Side chains at the interface between a minibinder and survivin

A phenylalanine on a helix of the target stood among leucines, valines and an isoleucine, forming a greasy patch bordered by glutamates and lysines. The target was baculoviral IAP repeat-containing protein 5, or survivin, from Euthyneura, and the binder was a helical miniprotein of 94 residues. All the structures and outcomes here were computed predictions, and real binding may differ.

The target sequence was: MDDKQPSLLFKEKESLLLIESERLKTFGEWPNELSWACTPQKLAHAGFYFSPGPESLDNVCCLFCQKELDGWEPDDDPLKEHKKHSATCPFLSLKKPVEKLTLVEFVRLNMKIASLKTIKILDKTRKEFEEQSNTTREEIIEHINQK

The starting binder was: SLEIVDEAKELFDKFKKEPIAENYLYLVEKLLEAVRLQKELALVDKKAAKKAIKKLKKILDDAADFVKDLLDFPVATFKQIKSMLEDIEDDIDN

A model of the two together, with the target as the first chain:
């Protein structure tokens, strides 16, 4: 009803996903075989949590850089894929586990995450606007051709 | 119930003893859980909700005081959670 939740960096319980063991808990319905080298344990260790949707049953997301990856293969190395697709992710530059950061170090990490989250939101809005404009153009052309 | 208040106090004591990210994160999540529980409790037992809210507000004040000289961000988080509890109190009183 009335949503008075504060303007936190993350939704409720989402901030716990900064902790590896909490990320691992999200892999309850991982769709791929346990015999794969690409395991939930390695995915969680590489900074990912399980975030499936109707268009992708194996989608994972990094809370640190907001990168989403899917289409996993049996021999994929989650950490290598993370570095390949998001080389500047704050998670990848950490010198120790997030869990052990001092409060000062942790706040600095959250500032980096907040900056990246804002950038991703702005880029998503721009892309959606461009797609809407293209769809409108295609609909107009299609109506013209129906004559 | 007051069990959520006791749990929050234990996590705050752990955070004070070792102020690392893990202890901060579990404290914050427990406090947010406490807020959710007080919103529901206030619908059925306003006195119990107000009693728990008073105790949670003290934990939040103490947490804000503890981190006051370090950084503004953790203080703002505790103040935001306290504001959520104050909104519940206002709804109870009106």
């Amino acid at each position: 009803m009335d949503d008075k939740q504060p303007s936190l960096l993350f939704k409720e319980k989402e901030s716990l996903l900064l902790i590896e063991s909490e990320r691992l808990k999200t892999f309850g319905e991982w769709p791929n075989e346990l015999s794969w080298a690409c395991t939930p344990q390695k995915l969680a260790h590489a900074g990912f949590y399980f975030s499936p949707g109707p268009e992708s049953l194996d989608n994972v997301c990094c809370l640190f850089c907001q990168k989403e990856l899917d289409g996993w293969e049996p021999d994929d190395d989650p950490l290598k894929e993370h570095k390949k697709h998001s080389a500047t992710c704050p998670f990848l530059s950490l010198k120790k586990p997030v869990e052990k950061l001092t409060l000062v170090e942790f706040v600095r990490l959250n500032m980096k995450i907040a900056s990246l989250k804002t950038i991703k939101i702005l880029d998503k809005t721009r892309k959606e606007f461009e797609e809407q404009s293209n769809t409108t153009r295609e609909e107009i052309i299609e109506h013209i051709n129906q004559k | 119930s007051l069990e959520i208040v006791d749990e929050a106090k234990e996590l705050f004591d752990k955070f004070k003893k070792e102020p690392i990210a893990e202890n901060y994160l579990y404290l914050v999540e427990k406090l947010l859980e406490a807020v959710r529980l007080q919103k529901e409790l206030a619908l059925v037992d306003k006195k119990a909700a107000k009693k728990a809210i008073k105790k949670l507000k003290k934990i939040l004040d103490d947490a804000a005081d503890f981190v006051k000289d370090l950084l503004d961000f953790p203080v703002a988080t505790f103040k935001q959670i306290k504001s959520m509890l104050e909104d519940i109190e206002d709804d109870i009183d009106n």

That phenylalanine was target F106, and binder A21, Y24 and L25, all on the second helix, gathered around it. Beside them, the backbones of binder A21 and E22 hydrogen bonded to those of target L101 and E99. Farther along the helix, binder E29 and R36 met the target loop carrying E12 and K13, while binder V67, L71, F73 and P74 covered target L103, V104 and V107. Every substitution was made in the binder and judged against the current lead, meaning the best design up to that point.

The variant with L25->R and R36->H was predicted to engage the target less strongly than the starting design did. Binder L25 had rested against target S15, L18, I19 and F106, and R36 had formed a salt bridge with target E12. The variant could not be placed reliably, so its contacts were unknown. Burying a charge in the greasy patch was a plausible cost, though the two substitutions could not be separated.

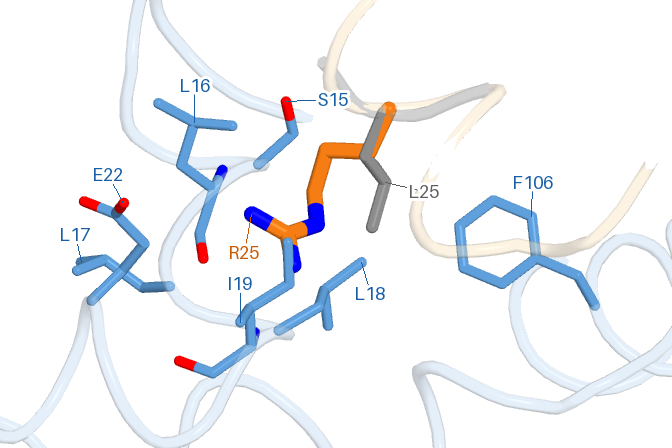
L25->R is laid onto the earlier pose near target S15, L18, I19 and F106, with the old side chain gray, the new one orange and the target residues blue. Only one of the repeated predictions is pictured each time, with dashes for its possible hydrogen bonds; the text follows the consensus of the predictions, so the two can differ.

Under A21->N and F73->S, the modelled interface became far weaker. Binder A21 had touched target F106, and F73, on the fourth helix, had leaned on target V107. No dependable arrangement emerged for the variant. Both substitutions put polar groups where nonpolar ones had met the target, and either might have been responsible.

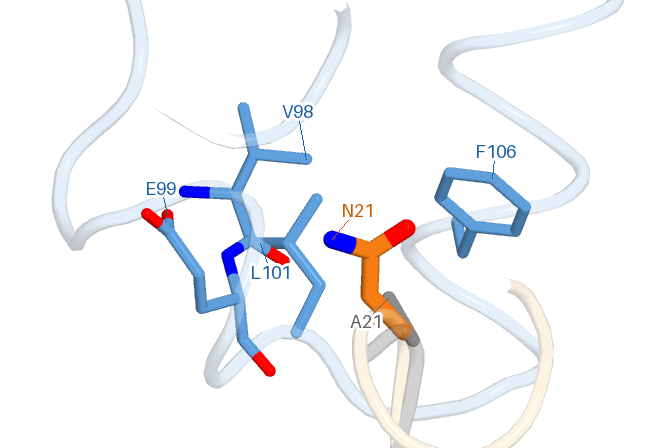
A21->N is overlaid on the earlier pose beside target V98, E99, L101 and F106.

Predicted binding after A21->L and L25->E was sharply reduced. Both original residues had touched target F106, and the position of their replacements was uncertain. Leucine may have crowded the backbone pairing with target L101, while glutamate would have had to give up water to sit among nonpolar side chains.

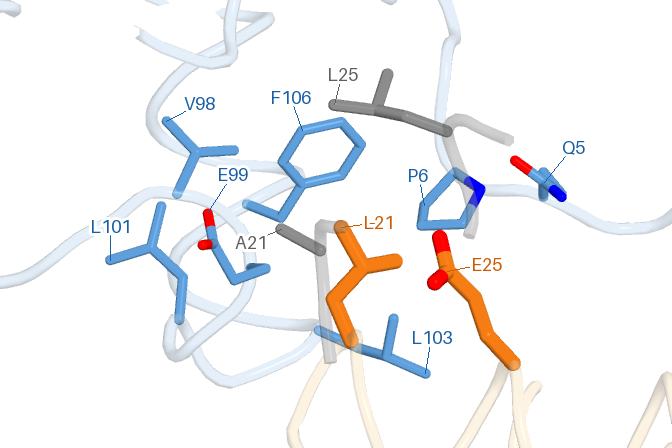
A21->L and L25->E are shown with target V98, E99, L101, L103 and F106.

The variant carrying I20->T and E29->K was expected to hold the target less tightly than the current lead, still the starting design. Binder I20, in the loop before the second helix, had only grazed target E99, K100 and L101. Binder E29 had hydrogen bonded to the backbone of target K13 and lain against K13 and L16. There was no trustworthy new pose, but lysine cannot accept a hydrogen bond as glutamate does, and it might also have been repelled by target K13.

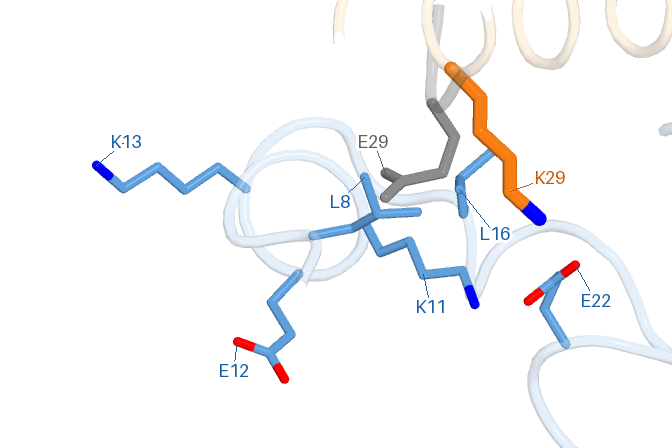
E29->K appears with target K11, E12, K13 and L16.

With L25->I, the computed interface became far stronger, and this variant became the current lead. Isoleucine kept the contacts with target S15, L18, I19 and F106 and added L16. Nearby, binder E29 gained hydrogen bonds to the backbone and side chain of target S15, and binder L32 reached target E12, while binder R36 lost its packing against that glutamate. Isoleucine is the same size as leucine but branches closer to the backbone, so a better match of shape probably seated this stretch of helix more snugly.

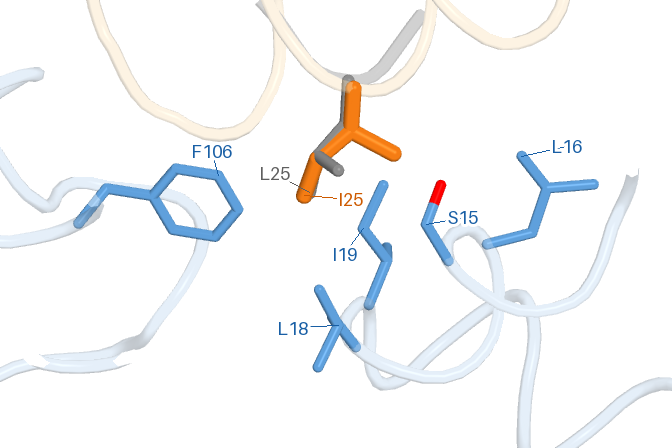
L25->I is shown among target S15, L16, L18, I19 and F106.

After I20->S and Y24->I, predicted binding fell steeply. Binder Y24 had lain against target L103 and F106, whereas I20 had made only glancing contact. The variant found no convincing placement. Isoleucine may have lacked the reach and broad face of the tyrosine ring, although the serine could have contributed too.

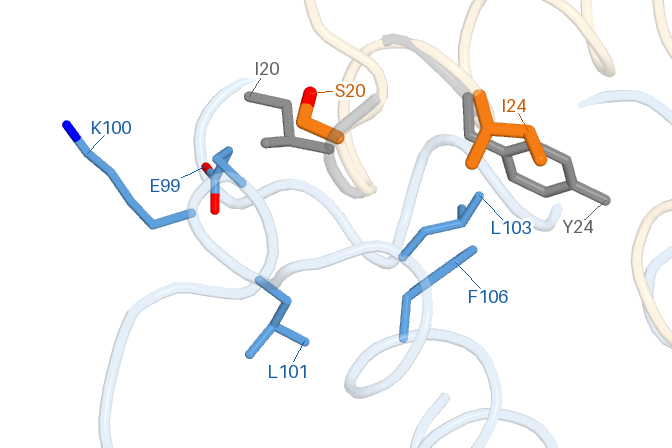
Y24->I and I20->S appear with target E99, K100, L101, L103 and F106.

The I25->Y variant was predicted to engage the target far less strongly than the current lead did. Isoleucine had fitted among target S15, L16, L18, I19 and F106, and with tyrosine the complex was no longer well defined. The likely reading was that this hollow had too little room for a large ring tipped with a hydroxyl.

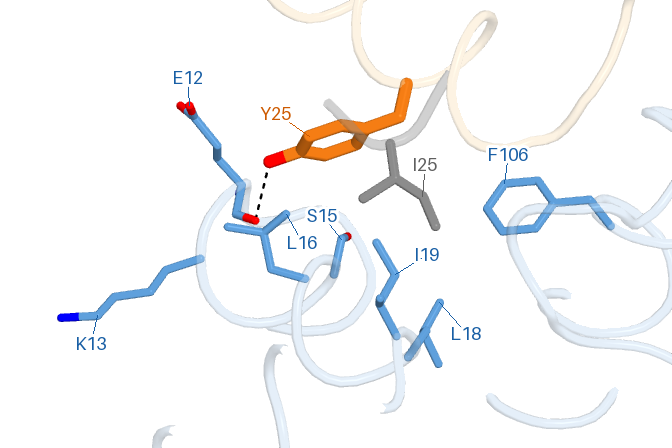
I25->Y is shown with target S15, L16, L18, I19 and F106.

Under L70->K, the modelled interface grew stronger, and the substitution was carried forward alongside I25. Binder position 70, on the third helix, had no consistent contact with the target as either leucine or lysine, so contacts did not explain the gain. Lysine may simply have suited a position open to water.

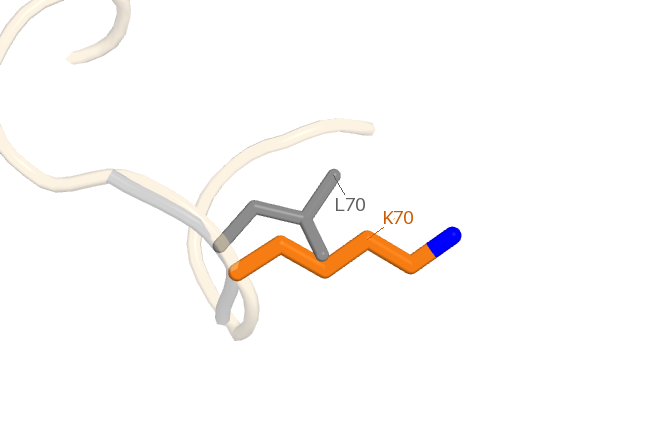
L70->K is shown with no target residue close enough to be drawn.

Expected binding after L32->G was about unchanged, and the current lead kept its leucine. That side chain, on the second helix, had touched target E12. Glycine made no lasting contact, the binder shifted, and binder R36 moved away from the like charge of target K13. Either the lost contact was worth little, or the eased repulsion offset it.

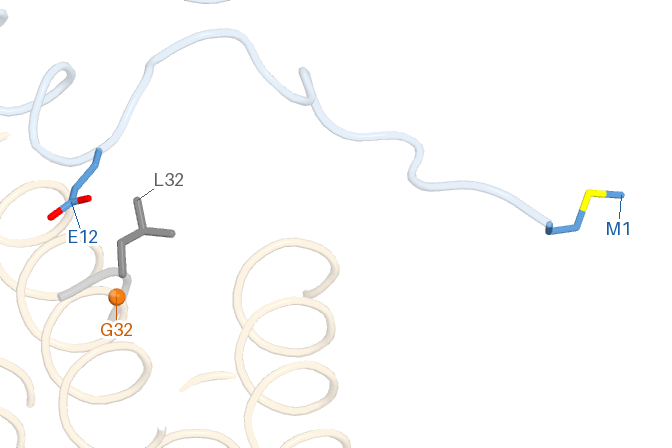
L32->G appears with target M1 and E12.

The variant combining A21->K and E29->L gripped the target far less strongly in the prediction than the current lead did. It adopted a different pose, with binder K21 against target E99 and binder L29 against target S15, L18 and F106. Gone were the backbone bond from position 21 to target L101 and the hydrogen bonds from position 29 to target K13 and S15. The new leucine had found the greasy patch, but apparently that could not replace the original arrangement.

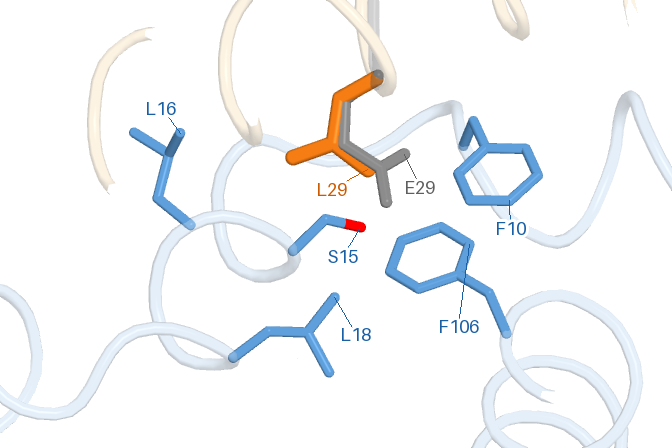
E29->L is shown near target S15, L16, L18 and F106, with the old binder laid onto the new pose.

With I20->T alone, the computed interface became weaker. In the current lead, binder I20 rested on target K100, whereas threonine only brushed target E99, L101 and L103. The backbone hydrogen bond between binder E22 and target E99 also disappeared. This suggested that the larger, nonpolar isoleucine helped hold the neighbouring backbones together.

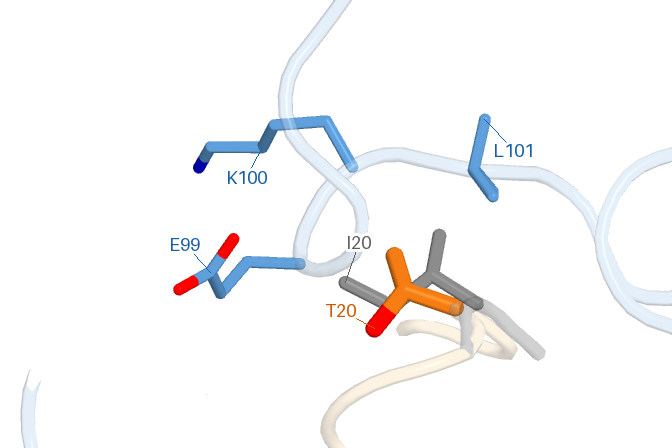
I20->T appears beside target E99, K100 and L101.

Predicted binding after A76->K stayed about the same, and the substitution was not kept. Neither alanine nor lysine at this position on the fourth helix made steady contact with the target, which was consistent with a site where an added charge mattered little.

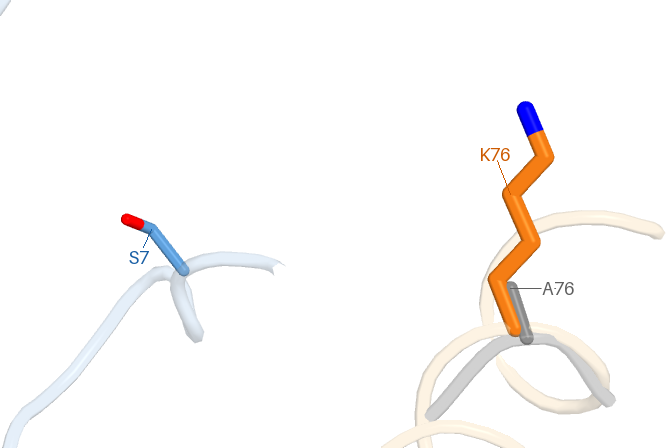
A76->K is shown with target S7.

The variant with L71->S and F73->T was predicted to engage the target more strongly than the current lead did, and it took over that role. Binder L71, in the loop before the fourth helix, had touched target L103 and V104, while serine merely skimmed V107. Binder F73 had touched target V107 and M111, and threonine retained only V107. Meanwhile, binder V67 came back into contact with target L103. Smaller side chains may have let the third helix settle closer, but neither substitution could be credited alone.

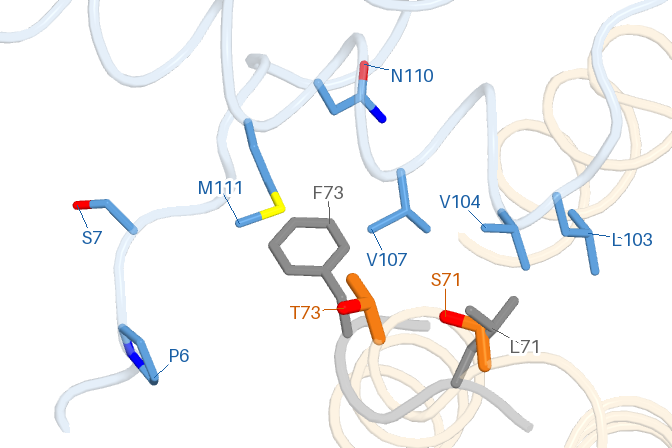
F73->T and L71->S appear with target L103, V104, V107 and M111.

Under A21->L on its own, the modelled interface weakened. Leucine preserved the backbone bond to target L101 and the contacts with L101 and F106, and even reached V98. Elsewhere, however, binder I25 lost target F106, binder E29 lost its bond to the backbone of target K13, and binder R36 no longer lay against target E12. The extra bulk seemed to gain a local contact at the expense of the fit along the helix.

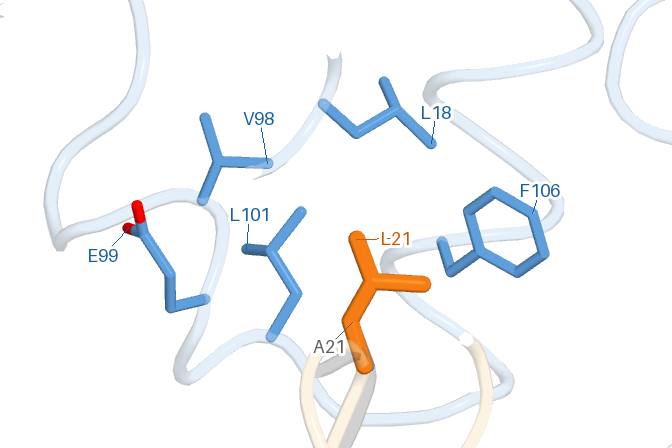
A21->L is shown among target L18, V98, E99, L101 and F106.

Computed binding after E22->Q in the binder was essentially unchanged, so the glutamate stayed. Glutamine made the same backbone hydrogen bond with target E99 and rested against it as before. Because that bond used main-chain atoms, the charge of the side chain probably mattered little.

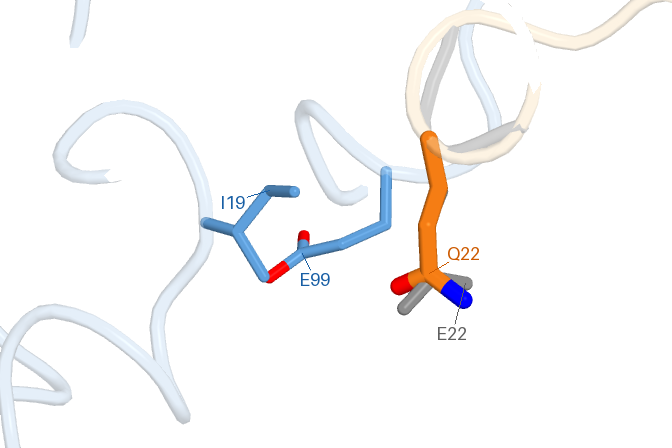
Binder E22->Q appears with target I19 and E99.

The variant carrying R36->E and D87->H was expected to engage the target about as strongly as the current lead did, and it was set aside. Binder R36 had formed a salt bridge with target E12 while sitting near the positive charge of K13, and glutamate held on to neither. Binder position 87, on the fourth helix, had no regular contact before or after. Attraction and repulsion around the arginine may have roughly cancelled.

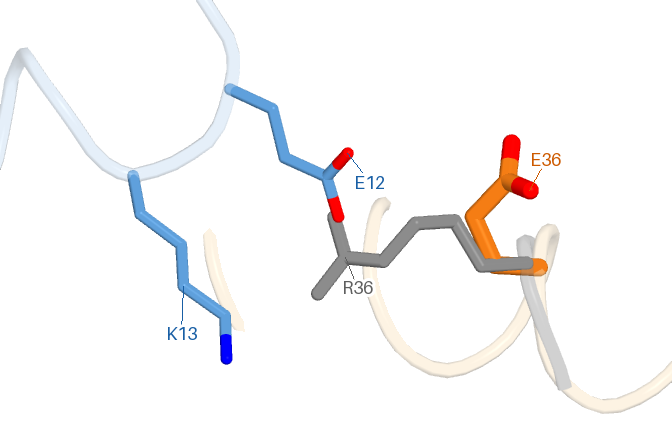
R36->E is shown with target E12 and K13.

With P74->I, the predicted interface became neither clearly stronger nor weaker, and proline was retained. On the fourth helix, isoleucine kept the contact with target V107 and added L103, but binder V67 lost its own contact with L103. One nonpolar contact appeared to have been traded for another.

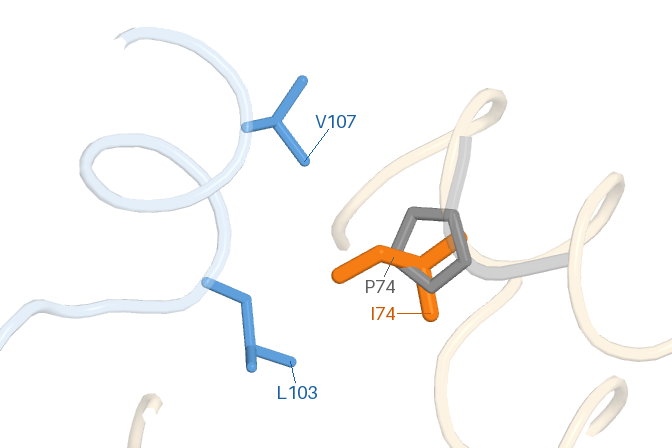
P74->I appears beside target L103 and V107.

The best design overall carried L25->I, L70->K, L71->S and F73->T, and its predicted binding was far better than that of the start, with a confidently modelled interface.

Its sequence was: SLEIVDEAKELFDKFKKEPIAENYIYLVEKLLEAVRLQKELALVDKKAAKKAIKKLKKILDDAADFVKDKSDTPVATFKQIKSMLEDIEDDIDN

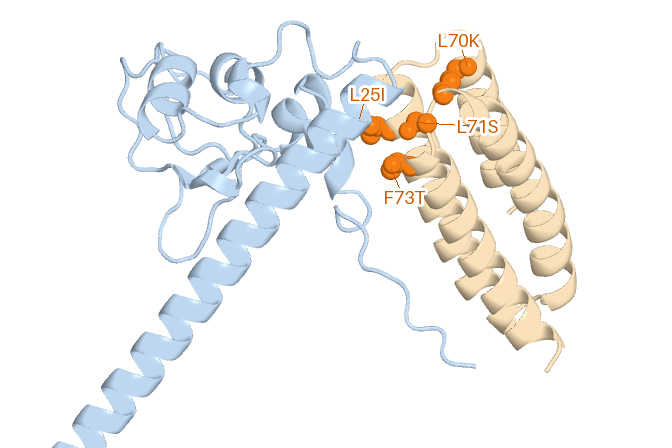
The whole final complex is shown with the target pale blue, the binder pale orange and the side chains that differ from the start as orange spheres.

Taken together, the predictions favored a close nonpolar fit around target F106. At binder position 25 that meant isoleucine, which far outperformed leucine and tyrosine, and variants that included a charge there also lost ground. Position 21 did best as a small alanine, and position 20 preferred isoleucine to threonine, probably because both supported the backbone pairing with target E99 and L101. An aromatic Y24 and a hydrogen-bonding E29 looked worth keeping, although each was changed only alongside another residue. Binder Y26, which touched target L16 and I19 and hydrogen bonded to target E22, went untested.

Toward the edges, the predictions favored lysine at binder position 70 and the small polar pair S71 and T73, and they tolerated the substitutions at 22, 32, 74 and 76, as well as E36 paired with H87. The things to avoid were extra bulk at 21, a ring or a charge at 25, a small polar residue at 20 and, more tentatively, giving up the tyrosine at 24 or the glutamate at 29.